The target was sporulation protein YqfC from Eubacteriales.

Target sequence: MAIKAARAVELPIDFVAGMVHLDFSGNREVVVEGCRGVLEYDENIVCIDTGKMKVRFLGRDLAIRNYIDKSITVSGFINSVEFLT

Starting minibinder sequence: SPFPFQFRFRVDPDAIDGADDLEDVQEAFMRMIERFIKRQGFSPENSESIRKDVRELFKEYEEKKDVKDFKEIKQEIFVETLHILREYAKKER

Structure prediction before any mutation:
């Protein structure tokens, strides 16, 4: 019902389903929608609290580069992504 | 806490978005920063250094407020503040 209603009224599907959205440019950049906090921040680990779940990026040369419309951009060499509740 | 790499910075996006001038932005950021300082448990010396560095950042943007887009100012301050806090968090480890 919720997904069907979202399509009928043009709501984004992630709004209704509570899903996190990540937009990767290869392994060099990711945009994380809905930043509520930065829980880990080092050159090798960045963990973002989206309010829905926590997303941890592991890699090297990681840095936060932008904050636009409540979204945060992480750059660097991303090796793995962990989804934490 | 036994967890390495803890940073514990909470973001208040509505306070940032609702800020209509640089004074409001500074109030919102200082509230977030004071909570961060408390959660991280910085020494009094590093806590004051953080406050000084962030105040200097806001002084720099005060000089730009009439010539730079305000949305860009908020975005840049957010990123620069996080980098300041990260460097002090490294020192405290």
């Amino acid at each position: 019902m919720a997904i069907k209603a979202a399509r009928a009224v043009e709501l984004p599907i992630d709004f209704v389903a509570g899903m996190v959205h990540l937009d990767f440019s290869g392994n060099r950049e990711v945009v994380v929608e809905g930043c509520r906090g930065v829980l880990e921040y080092d050159e090798n680990i960045v963990c973002i609290d989206t309010g829905k779940m926590k997303v941890r990026f592991l890699g090297r040369d990681l840095a936060i580069r932008n904050y636009i419309d409540k979204s945060i951009t992480v750059s660097g060499f991303i090796n793995s992504v962990e989804f934490l509740t | 806490s036994p967890f390495p790499f803890q940073f514990r910075f909470r973001v208040d996006p509505d306070a940032i978005d609702g800020a209509d001038d640089l004074e409001d932005v500074q109030e919102a950021f200082m509230r977030m920063i004071e909570r961060f300082i408390k959660r991280q448990g910085f020494s009094p010396e590093n806590s004051e250094s953080i406050r000084k560095d962030v105040r200097e950042l806001f002084k720099e943007y005060e000089e730009k407020k009439d010539v730079k887009d305000f949305k860009e100012i908020k975005q840049e301050i957010f990123v620069e503040t996080l980098h300041i806090l990260r460097e002090y968090a490294k020192k405290e480890r």

All structures and binding outcomes here were predicted from models of the binder with its target, and none was measured.

The first design carried I16D, in binder helix 1, and was computed to be strongly unfavorable against the starting sequence. Ile16 had rested against target Tyr67, whereas aspartate made no lasting contact, and binder Phe5 also lost its target contacts. A short, charged side chain was probably a poor substitute for hydrocarbon beside an aromatic ring.

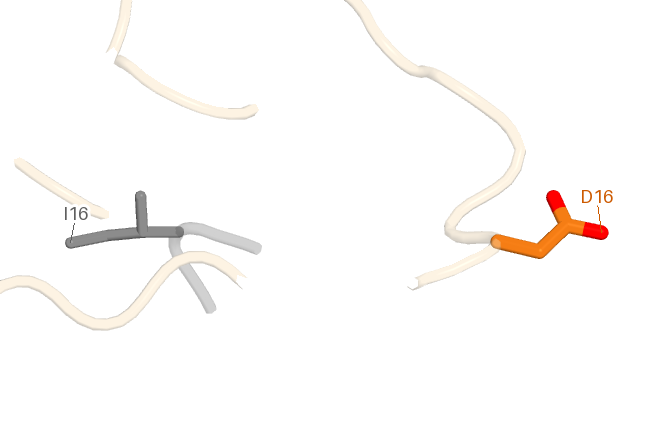
I16D, with no target residue near enough to draw; close-ups show the old side chain in gray, the new one in orange and target residues in blue. Here and below, any dashes link polar atoms that lie close in one sampled model; the discussion ignores those that don't recur across predictions.

R86K, in binder helix 4, was computed to be favorable and became the running best. Like arginine, lysine lay against target Tyr41, but it also formed a salt bridge with target Glu43. Binder Lys71 gained another with target Asp69. These charge pairs may have outweighed the contacts lost between binder His83 and Tyr41 and between binder Pro13 and target Arg36.

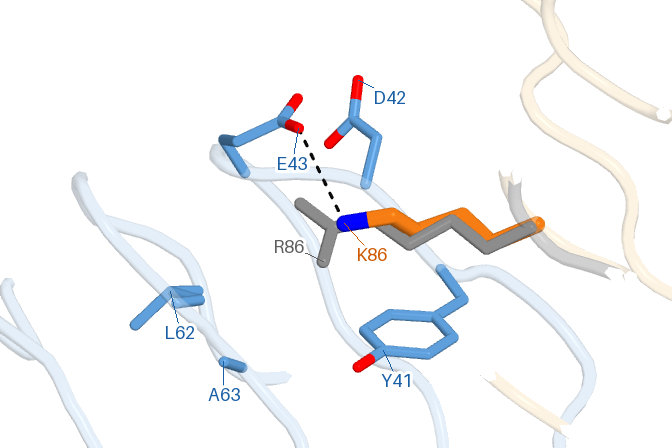
R86K beside target Tyr41, Asp42 and Glu43.

Next came P13L, in the loop before helix 1, which was computed to be strongly unfavorable. Pro13 had touched target Lys70. Leucine instead met target Cys35, Arg36, Gly37 and Tyr67, and its backbone, which has the amide hydrogen that proline lacks, hydrogen-bonded to Arg36. The binder shifted, and its Phe7 lost contact with target Val38, Leu39 and Glu40. That displacement may have cost more than the local gains were worth.

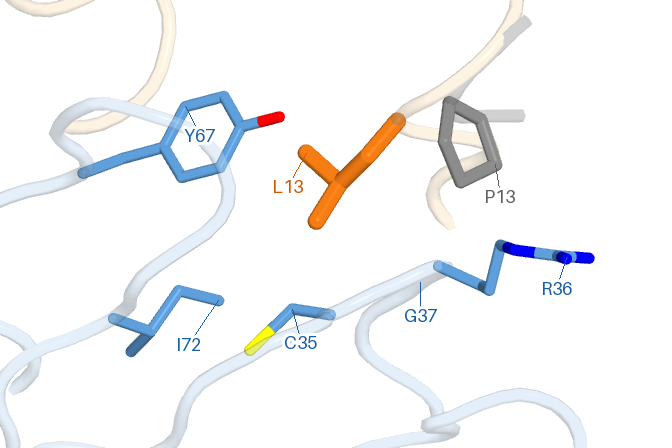
P13L near target Cys35, Arg36, Gly37 and Tyr67.

Pairing V11I with P13I in the same loop was also computed to be strongly unfavorable. Ile13 made the contacts leucine had made, while the backbone hydrogen bond at position 11 moved from target Arg36 to Val38. Binder Phe7 lost its backbone bond to target Leu39. The loop appeared to have slid along the target strand, though neither mutation could be blamed alone.

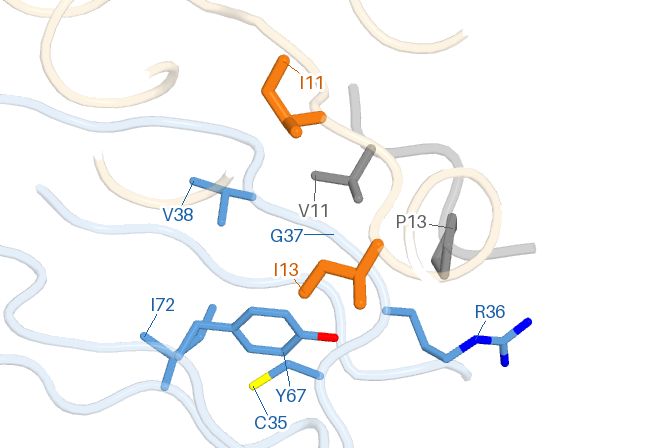
V11I and P13I beside target Cys35, Arg36, Gly37, Val38 and Tyr67.

The loop mutations F7E and V11I were together computed to be neutral, so the running best stood. Phe7 had lain against target Val38, Glu40 and Tyr41 and bonded to the Leu39 backbone; glutamate merely touched Leu39. The pose shifted, with Ile11 bonding to the Val38 backbone and binder Phe5 moving from target Asp42 and Ile45 to Leu39 and Cys47. The new arrangement seemingly made up for the missing ring.

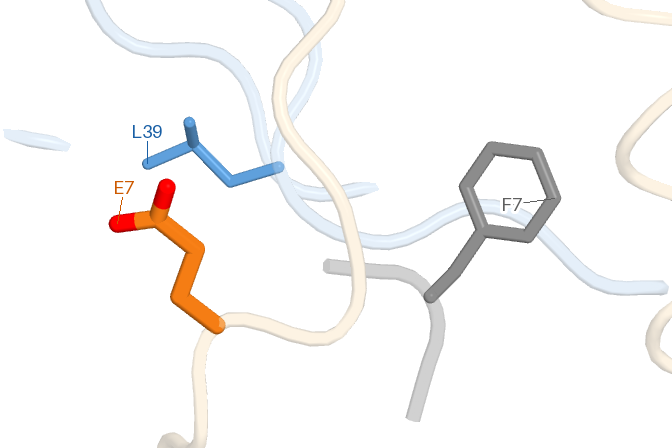
F7E next to target Leu39.

A design combining F5L in the loop with K86R in helix 4 was likewise computed to be neutral and was not kept. Leu5 traded phenylalanine's side-chain contacts with target Asp42 and Ile45 for contact with Tyr41 and backbone hydrogen bonds to Tyr41 and Asp42. Arg86 stayed against Tyr41 but lacked the salt bridge to target Glu43. Gains in the loop may have offset that loss.

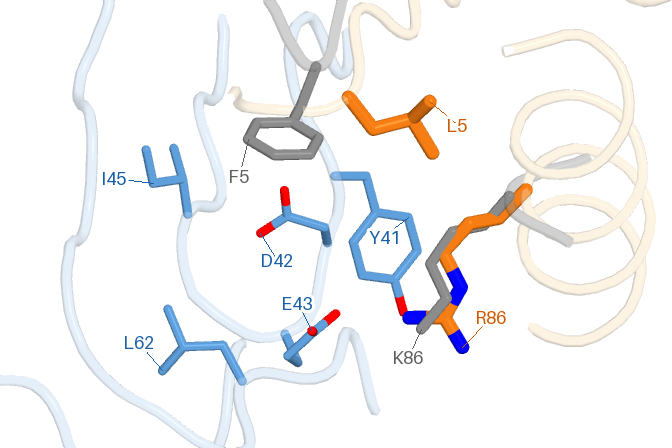
F5L and K86R with target Tyr41, Asp42, Glu43 and Ile45.

K71R and K86E, both in helix 4, were computed to be strongly unfavorable as a pair. The complex could not be modeled reliably, so no new contacts could be read. The original lysines had formed salt bridges with target Asp69 and Glu43, respectively. Arginine preserved the charge at 71, while glutamate reversed it at 86, making repulsion from Glu43 a plausible cause.

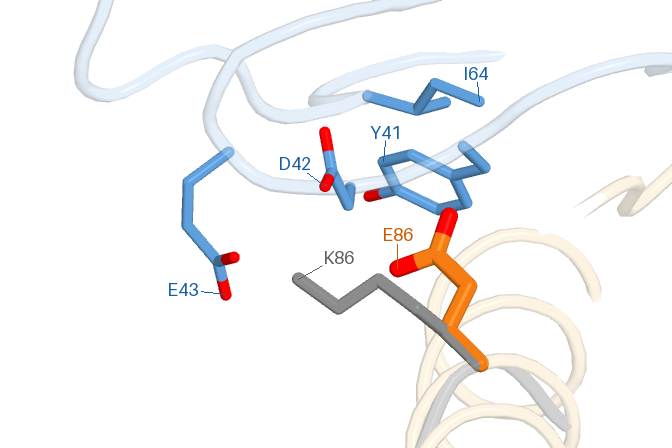
K86E near target Tyr41, Asp42 and Glu43.

With F7N and F9I in the loop, the outcome was computed to be strongly unfavorable. The small, polar Asn7 kept none of phenylalanine's contacts. Ile9 bonded to the backbone of target Leu39 rather than Val38, and binder Val11 came away from target Arg36. The pair probably disrupted the loop's fit along the strand.

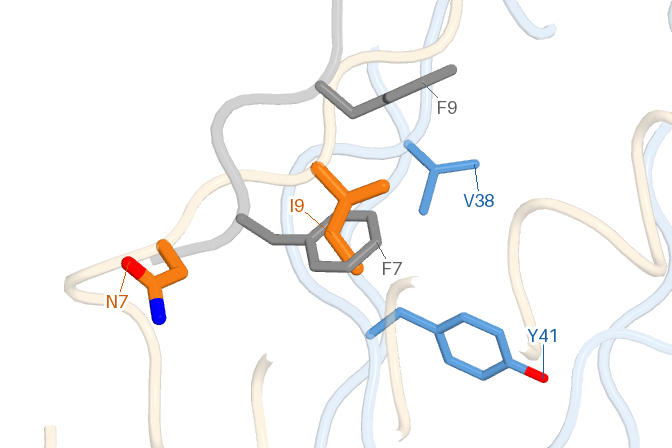
F7N and F9I with target Val38 and Tyr41.

On its own, K86E was computed to be strongly unfavorable, again leaving no dependable model of the complex. This charge reversal in helix 4 was therefore damaging even without K71R. Where lysine had lain against target Tyr41 and paired with Glu43, glutamate would presumably have been repelled by the acidic Asp42 and Glu43.

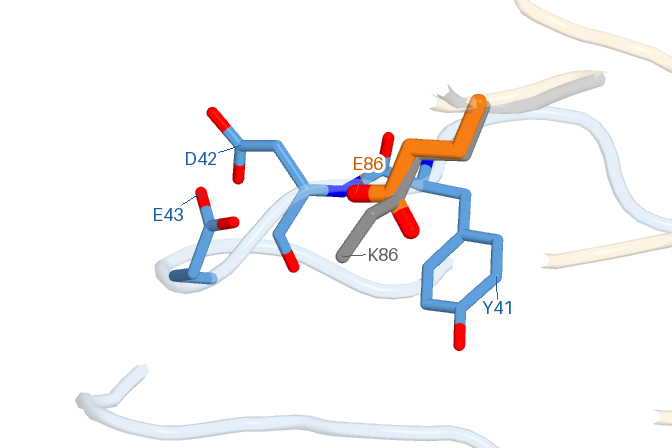
K86E alongside target Tyr41, Asp42 and Glu43.

The loop mutation F7W was computed to be strongly unfavorable. Tryptophan still touched target Val38, Leu39 and Tyr41, but the Glu40 contact and the backbone hydrogen bond to Leu39 were gone, and binder Phe5 left target Asp42 and Ile45. The larger ring may have kept the loop from lying close to the strand.

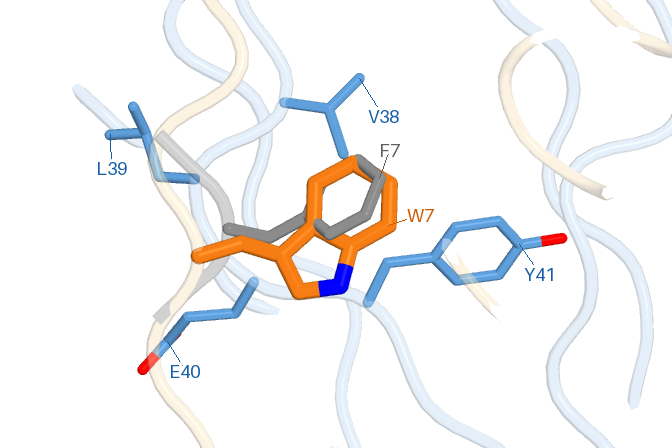
F7W against target Val38, Leu39, Glu40 and Tyr41.

Together, F7Y in the loop and D17K in helix 1 were computed to be strongly unfavorable, and the binder's placement became uncertain. Tyrosine added a hydroxyl to the ring that had lain by target Val38, Glu40 and Tyr41. Lysine replaced an aspartate that had formed a salt bridge with target Lys70, inviting repulsion. Either could have been responsible.

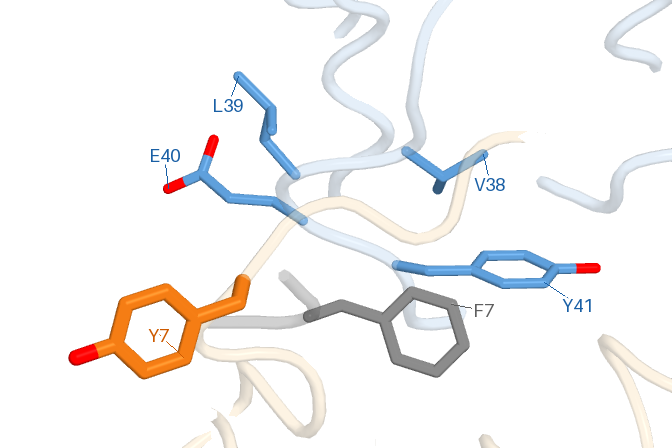
F7Y near target Val38, Leu39, Glu40 and Tyr41.

Another loop design, F7M with P13K, was computed to be strongly unfavorable. Met7 kept the backbone bond to target Leu39 and the Tyr41 contact but no longer touched Val38 or Glu40. Lys13 met target Lys70, as proline had, while binder Asp14 lost its salt bridge to that residue. Both the thinner packing and the neighboring positive charges may have contributed.

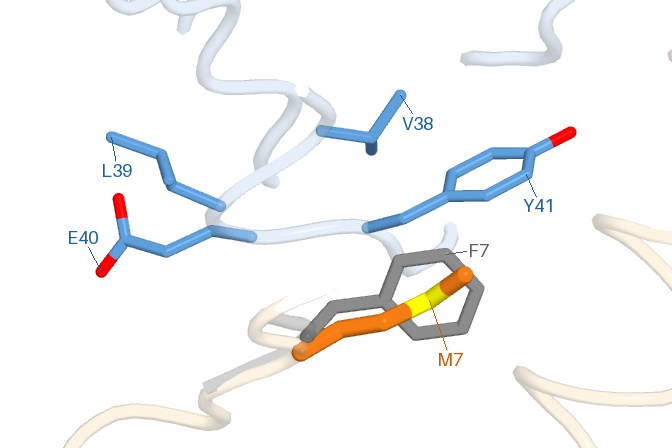
F7M beside target Val38, Leu39, Glu40 and Tyr41.

F7E in the loop, combined with Q75E in helix 4, was computed to be favorable and became the running best, with Lys86 retained. Glu7 again touched only target Leu39 as the pose shifted. Binder Phe5 moved onto target Leu39, Cys47 and Lys54, and binder Phe9 took over the contacts Phe7 had made. Glu75 kept glutamine's contacts with target Tyr67 and Ile68 and added a hydrogen bond to the Asp69 backbone, despite the nearby like charge. Since F7E with V11I had been neutral, Q75E may have helped, but neither mutation was tried alone.

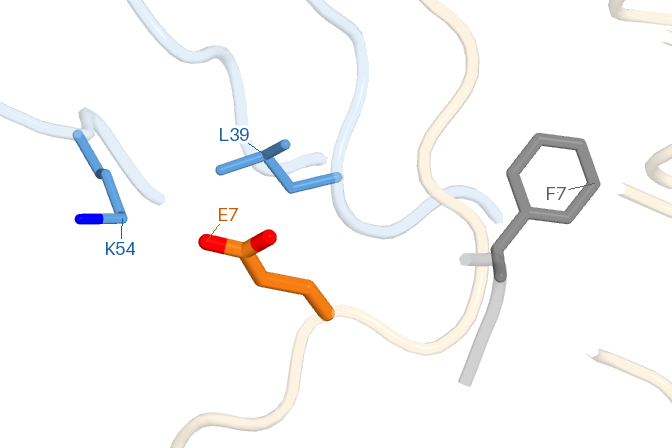
F7E with target Leu39 and Lys54.

On this new background, P13L in the loop with T81V in helix 4 was computed to be unfavorable. Pro13 had now been resting against target Arg36 and Tyr67; leucine added Cys35, Gly37 and a backbone bond to Arg36. Position 81 had no lasting target contact as either residue. Elsewhere, binder Val79 lost target Tyr67 and binder Leu82 lost target Ile64, suggesting that helix 4 was less well seated.

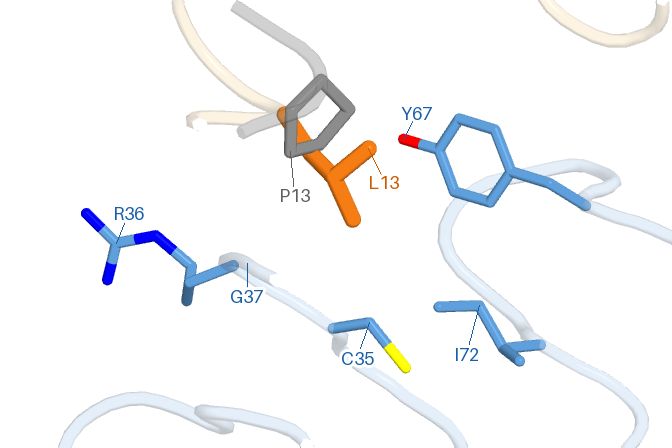
P13L beside target Cys35, Arg36, Gly37 and Tyr67.

P13L alone was computed to be unfavorable too, so the setback did not require T81V. Leucine gained the same contacts, but binder Leu82 again left target Ile64, and binder Lys90 and Arg93 lost their salt bridges to target Glu43 and Asp42. Proline's rigidity may have positioned the loop in a way that suited the rest of the interface.

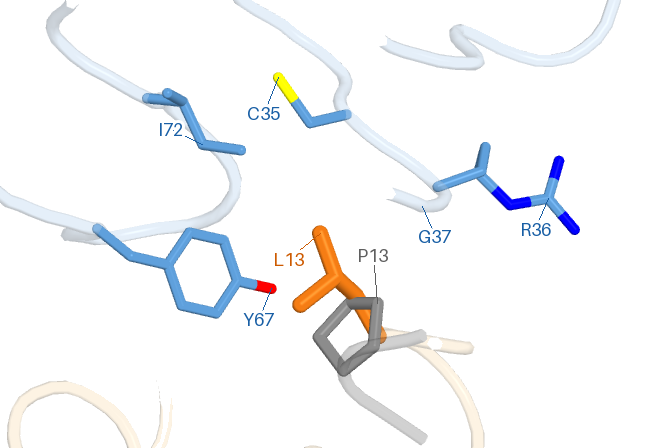
P13L among target Cys35, Arg36, Gly37 and Tyr67.

V79A and K90R, both in helix 4, were jointly computed to be strongly unfavorable, with no trustworthy pose to inspect. Val79 had nestled against target Asn66 and Tyr67, and Lys90 had paired with target Glu43. Alanine removed hydrophobic bulk while arginine kept the charge, so lost packing was a plausible but unisolated cause.

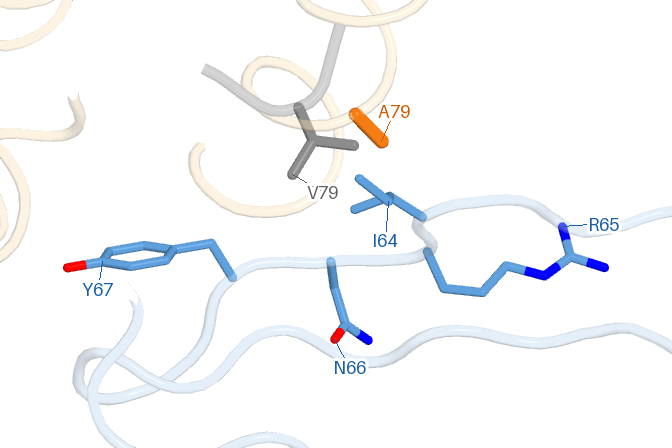
V79A near target Ile64, Arg65, Asn66 and Tyr67.

The best design overall carried F7E, Q75E and R86K. It was predicted to bind better than the start, with a confidently modeled interface.

Final sequence: SPFPFQERFRVDPDAIDGADDLEDVQEAFMRMIERFIKRQGFSPENSESIRKDVRELFKEYEEKKDVKDFKEIKEEIFVETLHILKEYAKKER

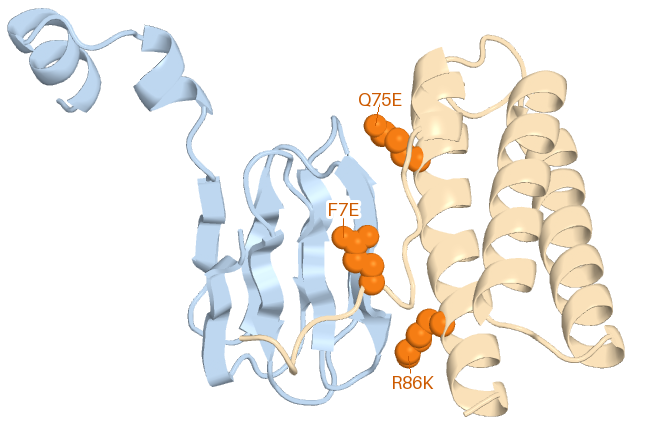
The final complex, with the target in pale blue, the binder in pale orange and the mutated side chains as orange spheres.

The predictions favored a binder loop lying along the target strand, with backbone hydrogen bonds from binder Phe9 and Val11 to target Leu39 and Val38. In that arrangement, aromatic side chains at binder positions 5 and 9 covered the target surface, and position 7 could be glutamate. Hydrophobic binder residues Ile16, Phe78 and Val79 gathered around target Tyr67, while binder Leu82 met target Val38, Tyr41 and Ile64, and binder His83 and Glu75 hydrogen-bonded to the target backbone.

Charge matching completed the favored interface. Lysine suited binder position 86, although in the final model it only lay against target Tyr41 and Asp42, leaving binder Lys90 and Arg93 to pair with target Glu43 and Asp42. Binder Asp17 paired with target Lys70, and binder Lys71 with target Asp69. The predictions argued against aspartate at binder position 16, glutamate at 86, tryptophan at 7 and replacing Pro13, even when the replacement made more local contacts.